The binder covers a surface of the target where a helix bearing leucines lies beside a set of strands, with acidic residues and loop arginines around the rim. The target is a bifunctional nuclease family protein from Halorussus, or possibly one domain of it, and the binder is a helical minibinder of 70 residues.

Target sequence: MNAEIDAVRVAMTDDGPVPVVVLAPDDADEEVLPIFIGFEEAVSIARGMEAEDIGRPLTHDLTLDLVEELGGRVTRVVVSSLEDNTYIADLHIDTPRGDTVVDARPSDSLALAARTNAPIEIETDVFESGRRDREEFDQLQDIREVAELGP

Starting binder sequence: QDYLEYFREEFEELAEEFQSEEAAAVAREFIEKLRRIFSDDERDDEEIREQMKLLIEVARAIFEAMRARQ

Predicted starting complex, target first:
Amino acid sequence: MNAEIDAVRVAMTDDGPVPVVVLAPDDADEEVLPIFIGFEEAVSIARGMEAEDIGRPLTHDLTLDLVEELGGRVTRVVVSSLEDNTYIADLHIDTPRGDTVVDARPSDSLALAARTNAPIEIETDVFESGRRDREEFDQLQDIREVAELGP
Amino acid sequence: QDYLEYFREEFEELAEEFQSEEAAAVAREFIEKLRRIFSDDERDDEEIREQMKLLIEVARAIFEAMRARQ
Repeated sequence: MNAEIDAVRVAMTDDGPVPVVVLAPDDADEEVLPIFIGFEEAVSIARGMEAEDIGRPLTHDLTLDLVEELGGRVTRVVVSSLEDNTYIADLHIDTPRGDTVVDARPSDSLALAARTNAPIEIETDVFESGRRDREEFDQLQDIREVAELGP
Repeated sequence: QDYLEYFREEFEELAEEFQSEEAAAVAREFIEKLRRIFSDDERDDEEIREQMKLLIEVARAIFEAMRARQ
């Protein structure tokens, strides 16, 4: 199913505060796929979504430079499986000589998708396994507000 | 620090296996760009190592796709 990055927020969990990227399916109104990620990955996704001033290059910027220097293009990202509470994403890259797929963390793949506006997909069984009510996340603070306070 | 040397060795190994002068030239130029950027960076070594793994895996996948077409 097709999806969008709805928000990057901070959730309070049993182990303390954890950033979460919220994926919203294009054709569902009230359910989302939350993916819990690290703070720096969450910042990278948020920067990719916005025209924020960047003080230094992030590795995701460098990865896209590499793809482009080799003649490639990121064409889509698929959240393809959930194994032992760990999501796996497929990063699809076209090259002049053929297509390739890289198994990557969802955080890395989504950071690249945010920068390229590549389509984001979620396998239906992955969504059904991990979906939550949007209301659980809509009240959470946006990561950009927490990052501004930063230590 | 040691992560840049590890990355350099991985890229040189990939370029040698592919045996393409164009790919090798791109790889060398990109390595020099990384050295310039990360030589002045004070980020955590462990974080940089994780991010470099993504770069290596992407490079490997593109080289393999280009090689399979020959």

Every structure and outcome here comes from computation, with nothing measured in the laboratory. Each design is made from, and compared with, the current lead, which at first is the starting binder.

## Design 1: M66V

Problem: Binder M66, late in helix 3, rests against target R97 and shares a backbone hydrogen bond with it. What does M66V do?

Solution: The substitution is predicted to be tolerated, and the current lead stays. Valine makes no lasting target contact, which suggests that methionine contributes little here.

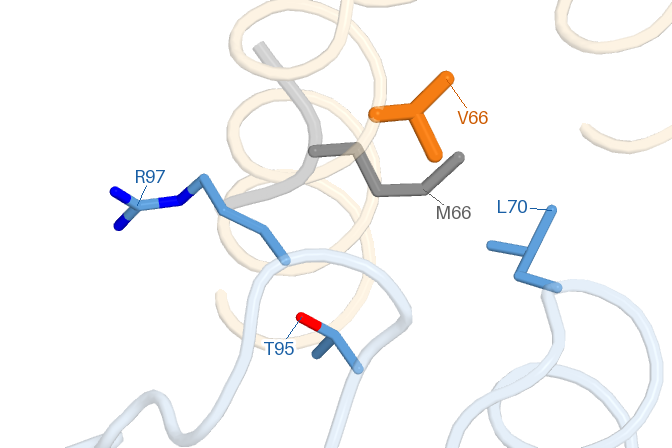
M66V near target L70, T95 and R97, with the old side chain gray, the new one orange and target residues blue. Here and below, any dashes link polar atoms that lie close in one sampled model; the discussion ignores those that don't recur across predictions.

## Design 2: E57Q and A61K

Problem: In helix 3, binder E57 grazes target V102 and D103, while binder A61 grazes T100 and V102. How do E57Q and A61K fare together?

Solution: Predicted binding is about the same, and neither is kept. Glutamine still only brushes its neighbors, while lysine settles against target T100 and V102 without evident net benefit.

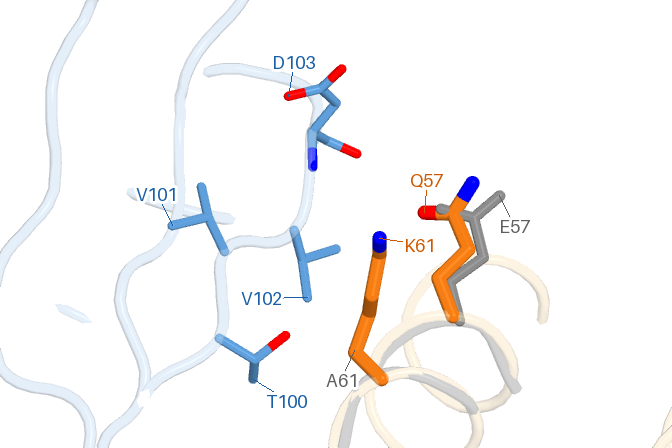
E57Q and A61K beside target T100, V101, V102 and D103.

## Design 3: D41W

Problem: Binder D41, in a loop, just reaches target R56. What follows from D41W?

Solution: The change is predicted to be neutral and is set aside. Tryptophan lies against R56, but this peripheral contact apparently adds little.

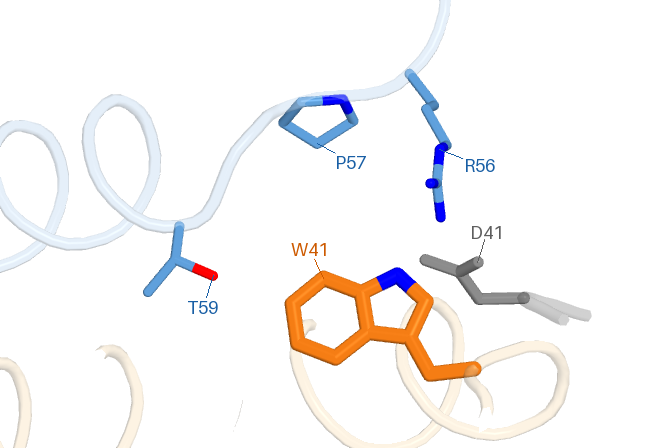
D41W with target R56, P57 and T59.

## Design 4: K53Q

Problem: Binder K53, in helix 3, has no persistent contact with the target. Does K53Q matter?

Solution: Neither gain nor loss is predicted, so lysine remains. Glutamine also stays clear of the target, probably explaining the indifference.

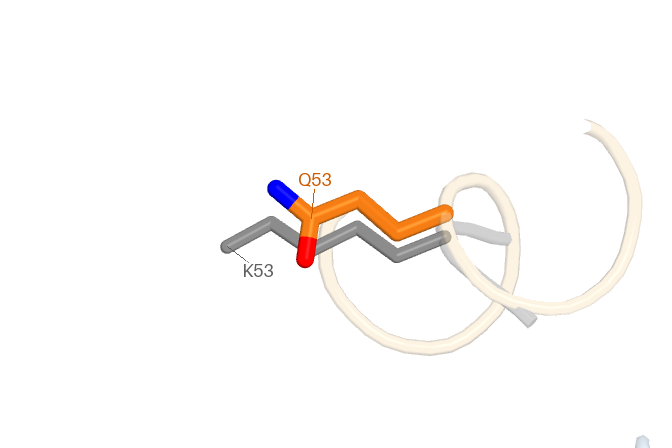
K53Q, with no target residue near enough to draw.

## Design 5: L55E

Problem: Binder L55, in helix 3, nestles among target T59, L62, T63 and L66. What is the effect of L55E?

Solution: It is predicted to destabilize the complex greatly, and leucine stays. The binder can no longer be placed reliably. A likely cause is the cost of stripping water from a charged group to bury it among leucines and threonines.

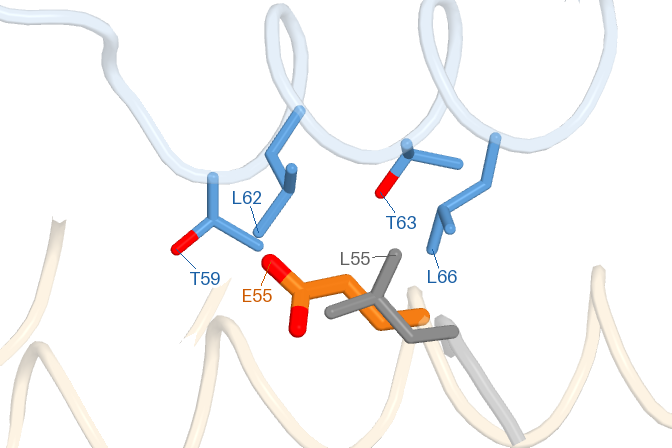
L55E among target T59, L62, T63 and L66.

## Design 6: F30Y

Problem: Binder F30, in helix 2, lies against target L62, D65 and L66. What comes of adding a hydroxyl through F30Y?

Solution: This is predicted to be advantageous, and the design becomes the current lead. Tyrosine still touches target L66 and forms hydrogen bonds with its backbone and with E69, while binder K33 now meets target L62. The benefit plausibly comes from adding polar bonds while retaining an aromatic ring.

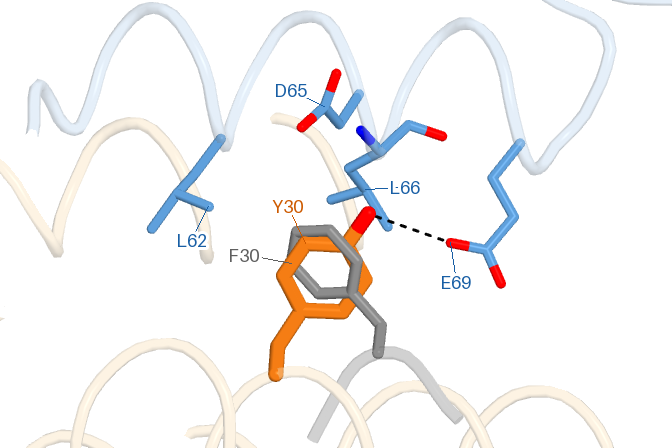
F30Y against target L62, D65, L66 and E69.

## Design 7: L55D

Problem: In the current lead, binder L55 touches target T63 and L66. How does L55D fare?

Solution: A far weaker binder is expected, and it is discarded. No dependable binding arrangement emerges. As with glutamate, a negative charge seems ill suited to this largely nonpolar site.

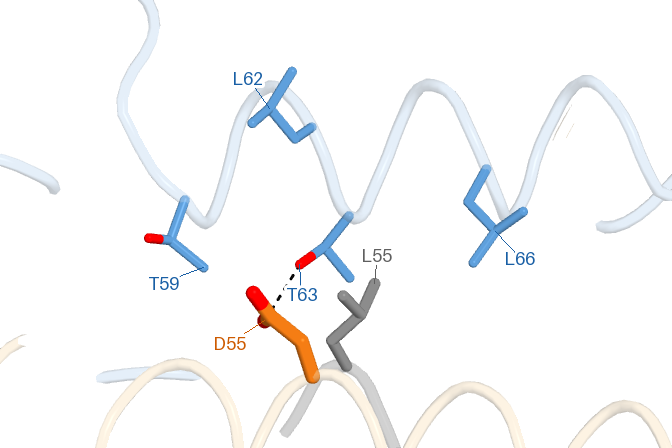
L55D among target T59, L62, T63 and L66.

## Design 8: L54D

Problem: Binder L54, in helix 3, contacts target T63 and D108. What happens with L54D?

Solution: The predicted loss is large, so leucine is retained. The binder's placement becomes uncertain. Aspartate probably both removes nonpolar contact and repels target D108.

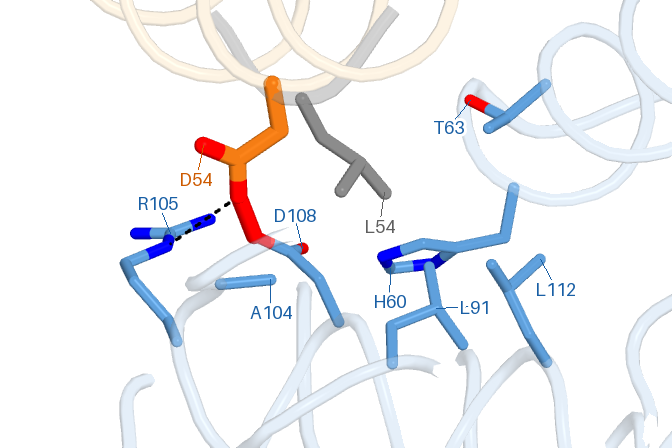
L54D with target H60, T63, L91, A104, R105, D108 and L112.

## Design 9: I37E

Problem: Binder I37, in helix 2, leans on target P57 and L62. What does I37E bring?

Solution: It is predicted to be damaging and is dropped. Glutamate keeps P57 but loses L62, presumably because it suits a leucine neighbor poorly. Binder F38 picks up target L62, and binder Y30 trades its hydrogen bond to E69 for one to the L62 backbone.

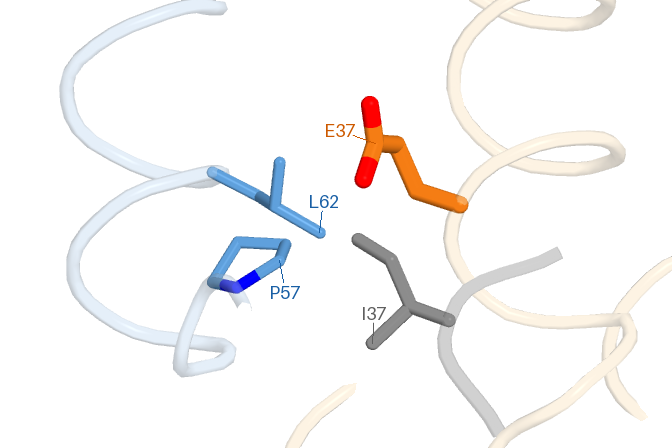
I37E beside target P57 and L62.

## Design 10: A61V

Problem: Binder A61 now sits against target T100. How does A61V compare?

Solution: The design is expected to be a weaker binder, and alanine stays. Valine touches target T100 and V102, and binder E57 also settles on V102, but binder E47 loses target E40 and binder I62 loses target I93. Branching close to the backbone may nudge helix 3 out of position.

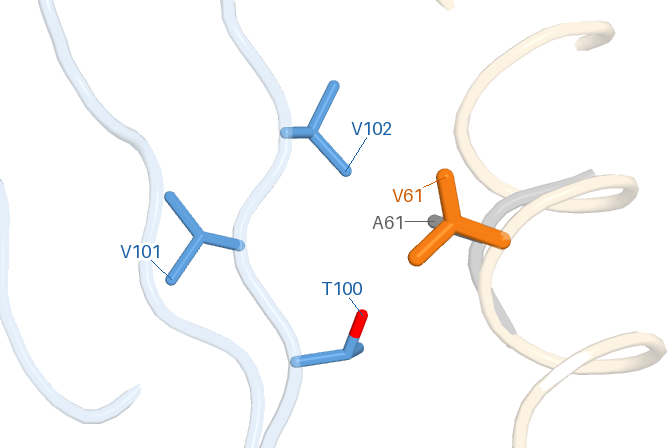
A61V beside target T100, V101 and V102.

## Design 11: V58N

Problem: Binder V58, in helix 3, spans target T63 on the helix and I93 on a strand. What does V58N do?

Solution: It is predicted to be severely damaging and is not adopted. No trustworthy model of the complex results. The amide probably lacks hydrogen-bond partners in this mostly hydrophobic groove.

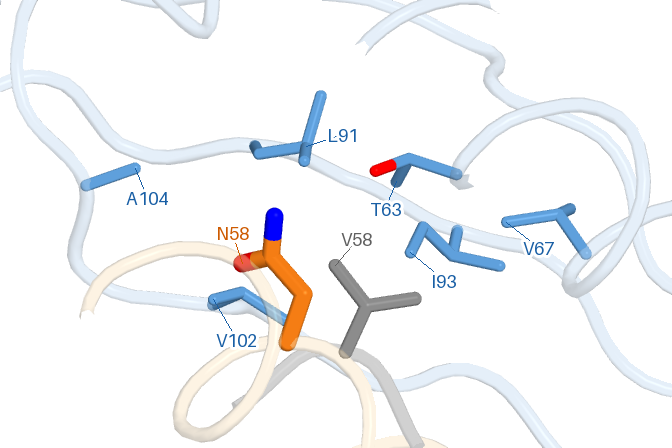
V58N, laid onto the earlier design's pose, with target T63, V67, L91, I93, V102 and A104.

## Design 12: E29N and L34I

Problem: In helix 2, binder E29 lies near the similarly charged target E69, and binder L34 touches target L62. What results from E29N with L34I?

Solution: The pair is predicted to destabilize the complex, and neither is kept. Asparagine has no stable contact and isoleucine only skims L62, although binder Y30 gains packing with target E69 and binder L55 with L62. Poorer fit at position 34 may outweigh any relief of repulsion, but the effects cannot be separated.

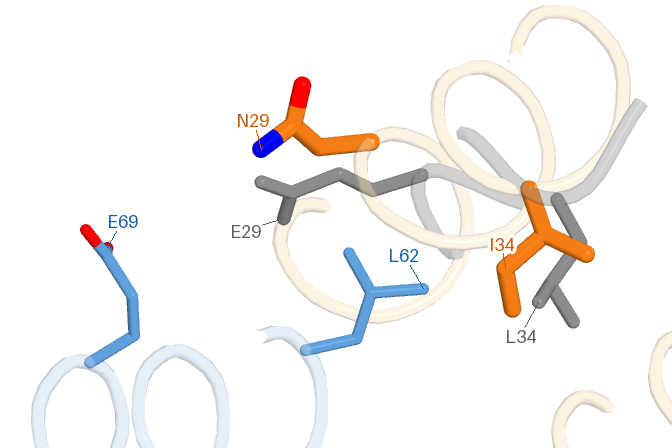
E29N and L34I with target L62 and E69.

## Design 13: E57K

Problem: Binder E57 makes only glancing contact with target V102 and D103. What does reversing its charge with E57K do?

Solution: A stronger binder is expected, and it becomes the current lead. Lysine lies along V102 and hydrogen-bonds to the D103 backbone, so its long, positive side chain probably suits this strand. Elsewhere, binder E22 gains contact with target L70 and a salt bridge to R97.

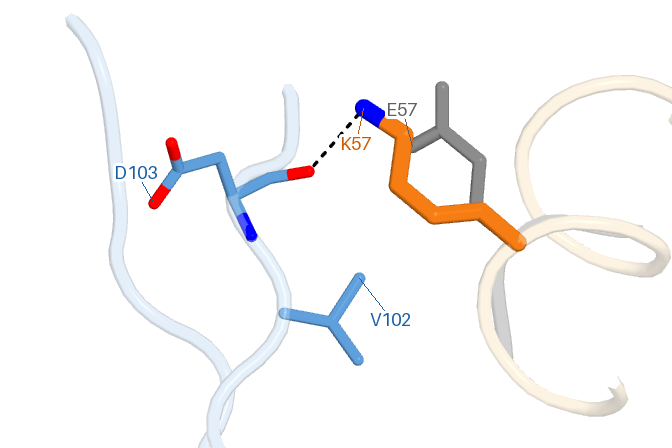
E57K beside target V102 and D103.

## Design 14: E22N

Problem: Binder E22, in helix 2, now touches target L70 and pairs with R97. How does E22N fare?

Solution: A large loss is predicted, and glutamate stays. Asparagine holds neither contact, pointing to the salt bridge as a likely factor. Binder Y30 also loses its bond to target E69, and binder Q51 its contact with H60. New contacts from binder F11 to target L66 and binder V26 to E69 do not appear to compensate.

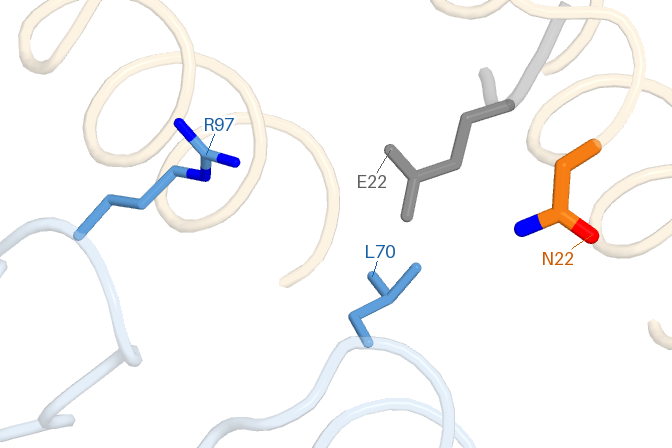
E22N near target L70 and R97.

## Design 15: A61S and M66F

Problem: Binder A61 contacts target T100, and binder M66 contacts target R97. What do A61S and M66F do together?

Solution: They are predicted to stabilize the complex, and both enter the current lead. Serine stays on T100, while phenylalanine reaches target L70, T95 and R97. Binder L54, I62 and R69 lose target T63, T95 and G98, respectively. The ring's broader coverage may explain the gain, but neither substitution is tested alone.

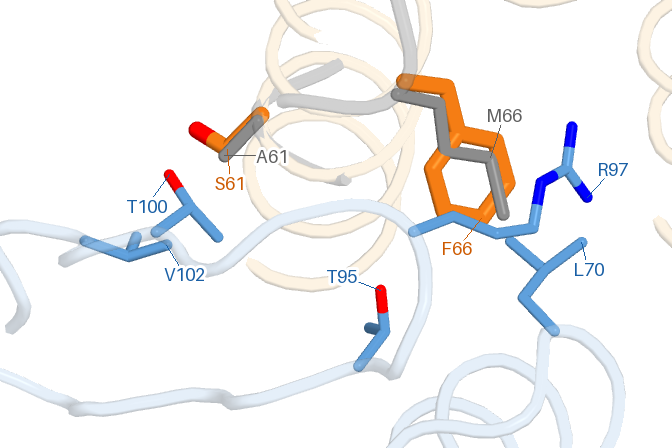
A61S and M66F with target L70, T95, R97, T100 and V102.

## Design 16: L54F

Problem: Binder L54 now touches only target D108. What is the effect of L54F?

Solution: It is predicted to be tolerated, leaving the current lead unchanged. The ring reaches target H60, T63, L91, A104, D108 and L112. Binder E47 loses target E40 and binder V58 loses I93, perhaps offsetting the fuller pocket.

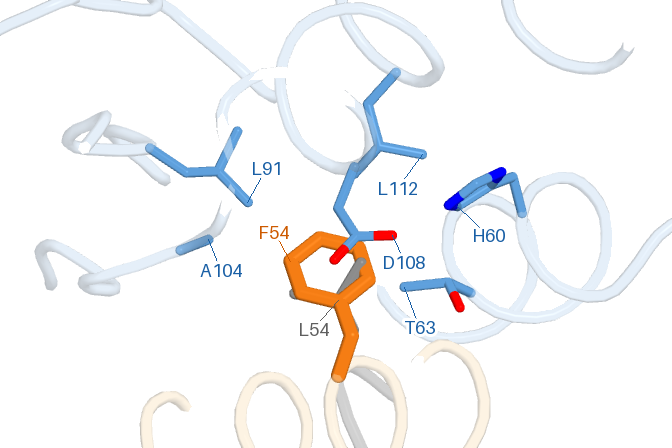
L54F among target H60, T63, L91, A104, D108 and L112.

## Design 17: Q51N

Problem: Binder Q51, in helix 3, rests on target T59 and H60. What follows from shortening it with Q51N?

Solution: The result is a predicted loss, so glutamine remains. Asparagine keeps T59, adding a backbone hydrogen bond, but gives up H60. Binder L54 regains target T63, while binder E47 parts from target E41, D108 and its salt-bridge partner R105. Glutamine's reach may help seat this end of the helix.

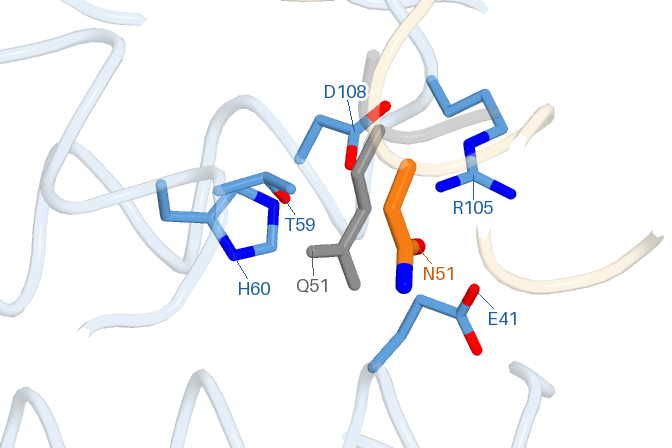
Q51N with target E41, T59, H60, R105 and D108.

## Design 18: E47Y

Problem: Binder E47, early in helix 3, touches target E40 and E41 and forms a salt bridge with R105, close to the negative charges of E41 and D108. What does E47Y do?

Solution: It is predicted to be damaging and is not kept. Tyrosine touches only E40. Binder Q51 gains a hydrogen bond to target T59 but loses H60, and binder V58 loses target I93. The salt bridge seems worth more than escaping the nearby acids.

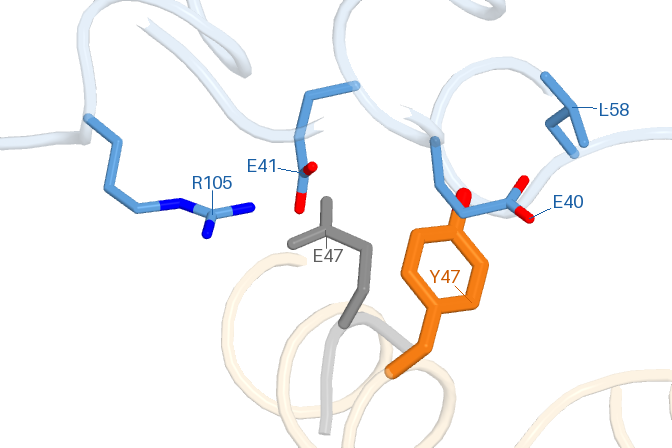
E47Y near target E40, E41, L58 and R105.

## Design 19: E42T and L54F

Problem: Binder E42, in a loop, has no lasting target contact, and binder L54 touches target D108. How do E42T and L54F fare together?

Solution: Predicted binding is essentially unchanged, and the current lead stands. Threonine stays off the target, and phenylalanine fills the same pocket as before. Binder Y30 gains target D65, while binder L55 and V58 lose target L66 and I93, respectively, again suggesting an even trade.

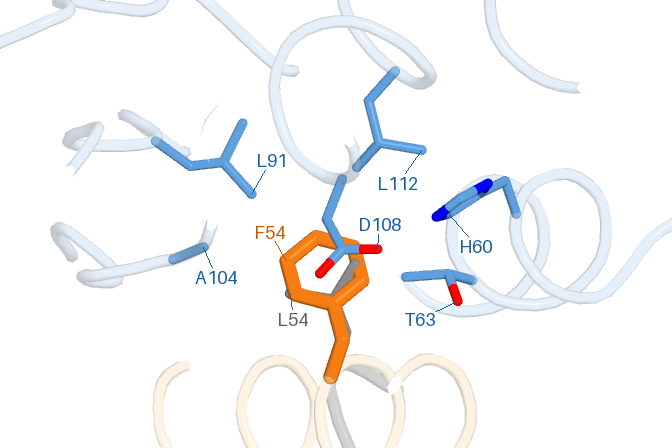
L54F with target H60, T63, L91, A104, D108 and L112.

## What the target wants

The best design overall is design 15, which carries F30Y, E57K, A61S and M66F. Its interface is modelled with confidence, and it is expected to be a far stronger binder than the starting one.

Final binder sequence: QDYLEYFREEFEELAEEFQSEEAAAVAREYIEKLRRIFSDDERDDEEIREQMKLLIKVARSIFEAFRARQ

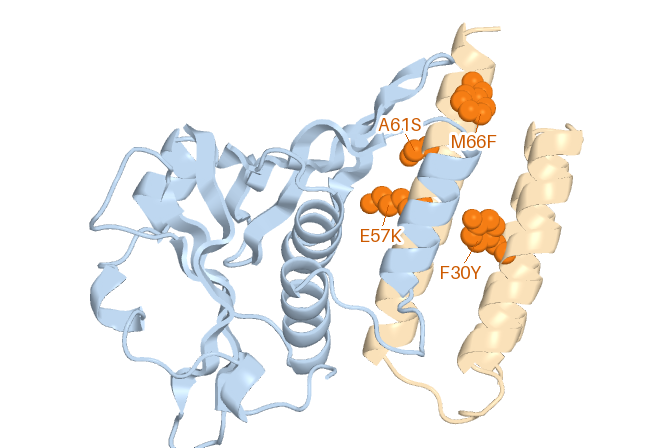
The final complex, with the target pale blue, the binder pale orange and side chains that differ from the start as orange spheres.

The predictions favor a hydrophobic center at binder positions 54, 55 and 58, facing the target's helix and adjoining strands. Leucine or phenylalanine serves at 54, leucine at 55 and valine at 58. On helix 2, they favor nonpolar I37 over target L62, and Y30 for its combination of packing and hydrogen bonds.

Around the rim, they favor binder E22 and E47 opposite target R97 and R105, binder K57 along target V102 and D103, and binder Q51 reaching target H60. Binder S61 and F66 are favored as a pair.

They most strongly disfavor acids at 54 or 55 and asparagine at 58 or 22. They also disfavor I37E, E47Y, Q51N, A61V and the E29N and L34I pair. Extra contact alone, as with binder W41 or F54, need not bring a predicted gain.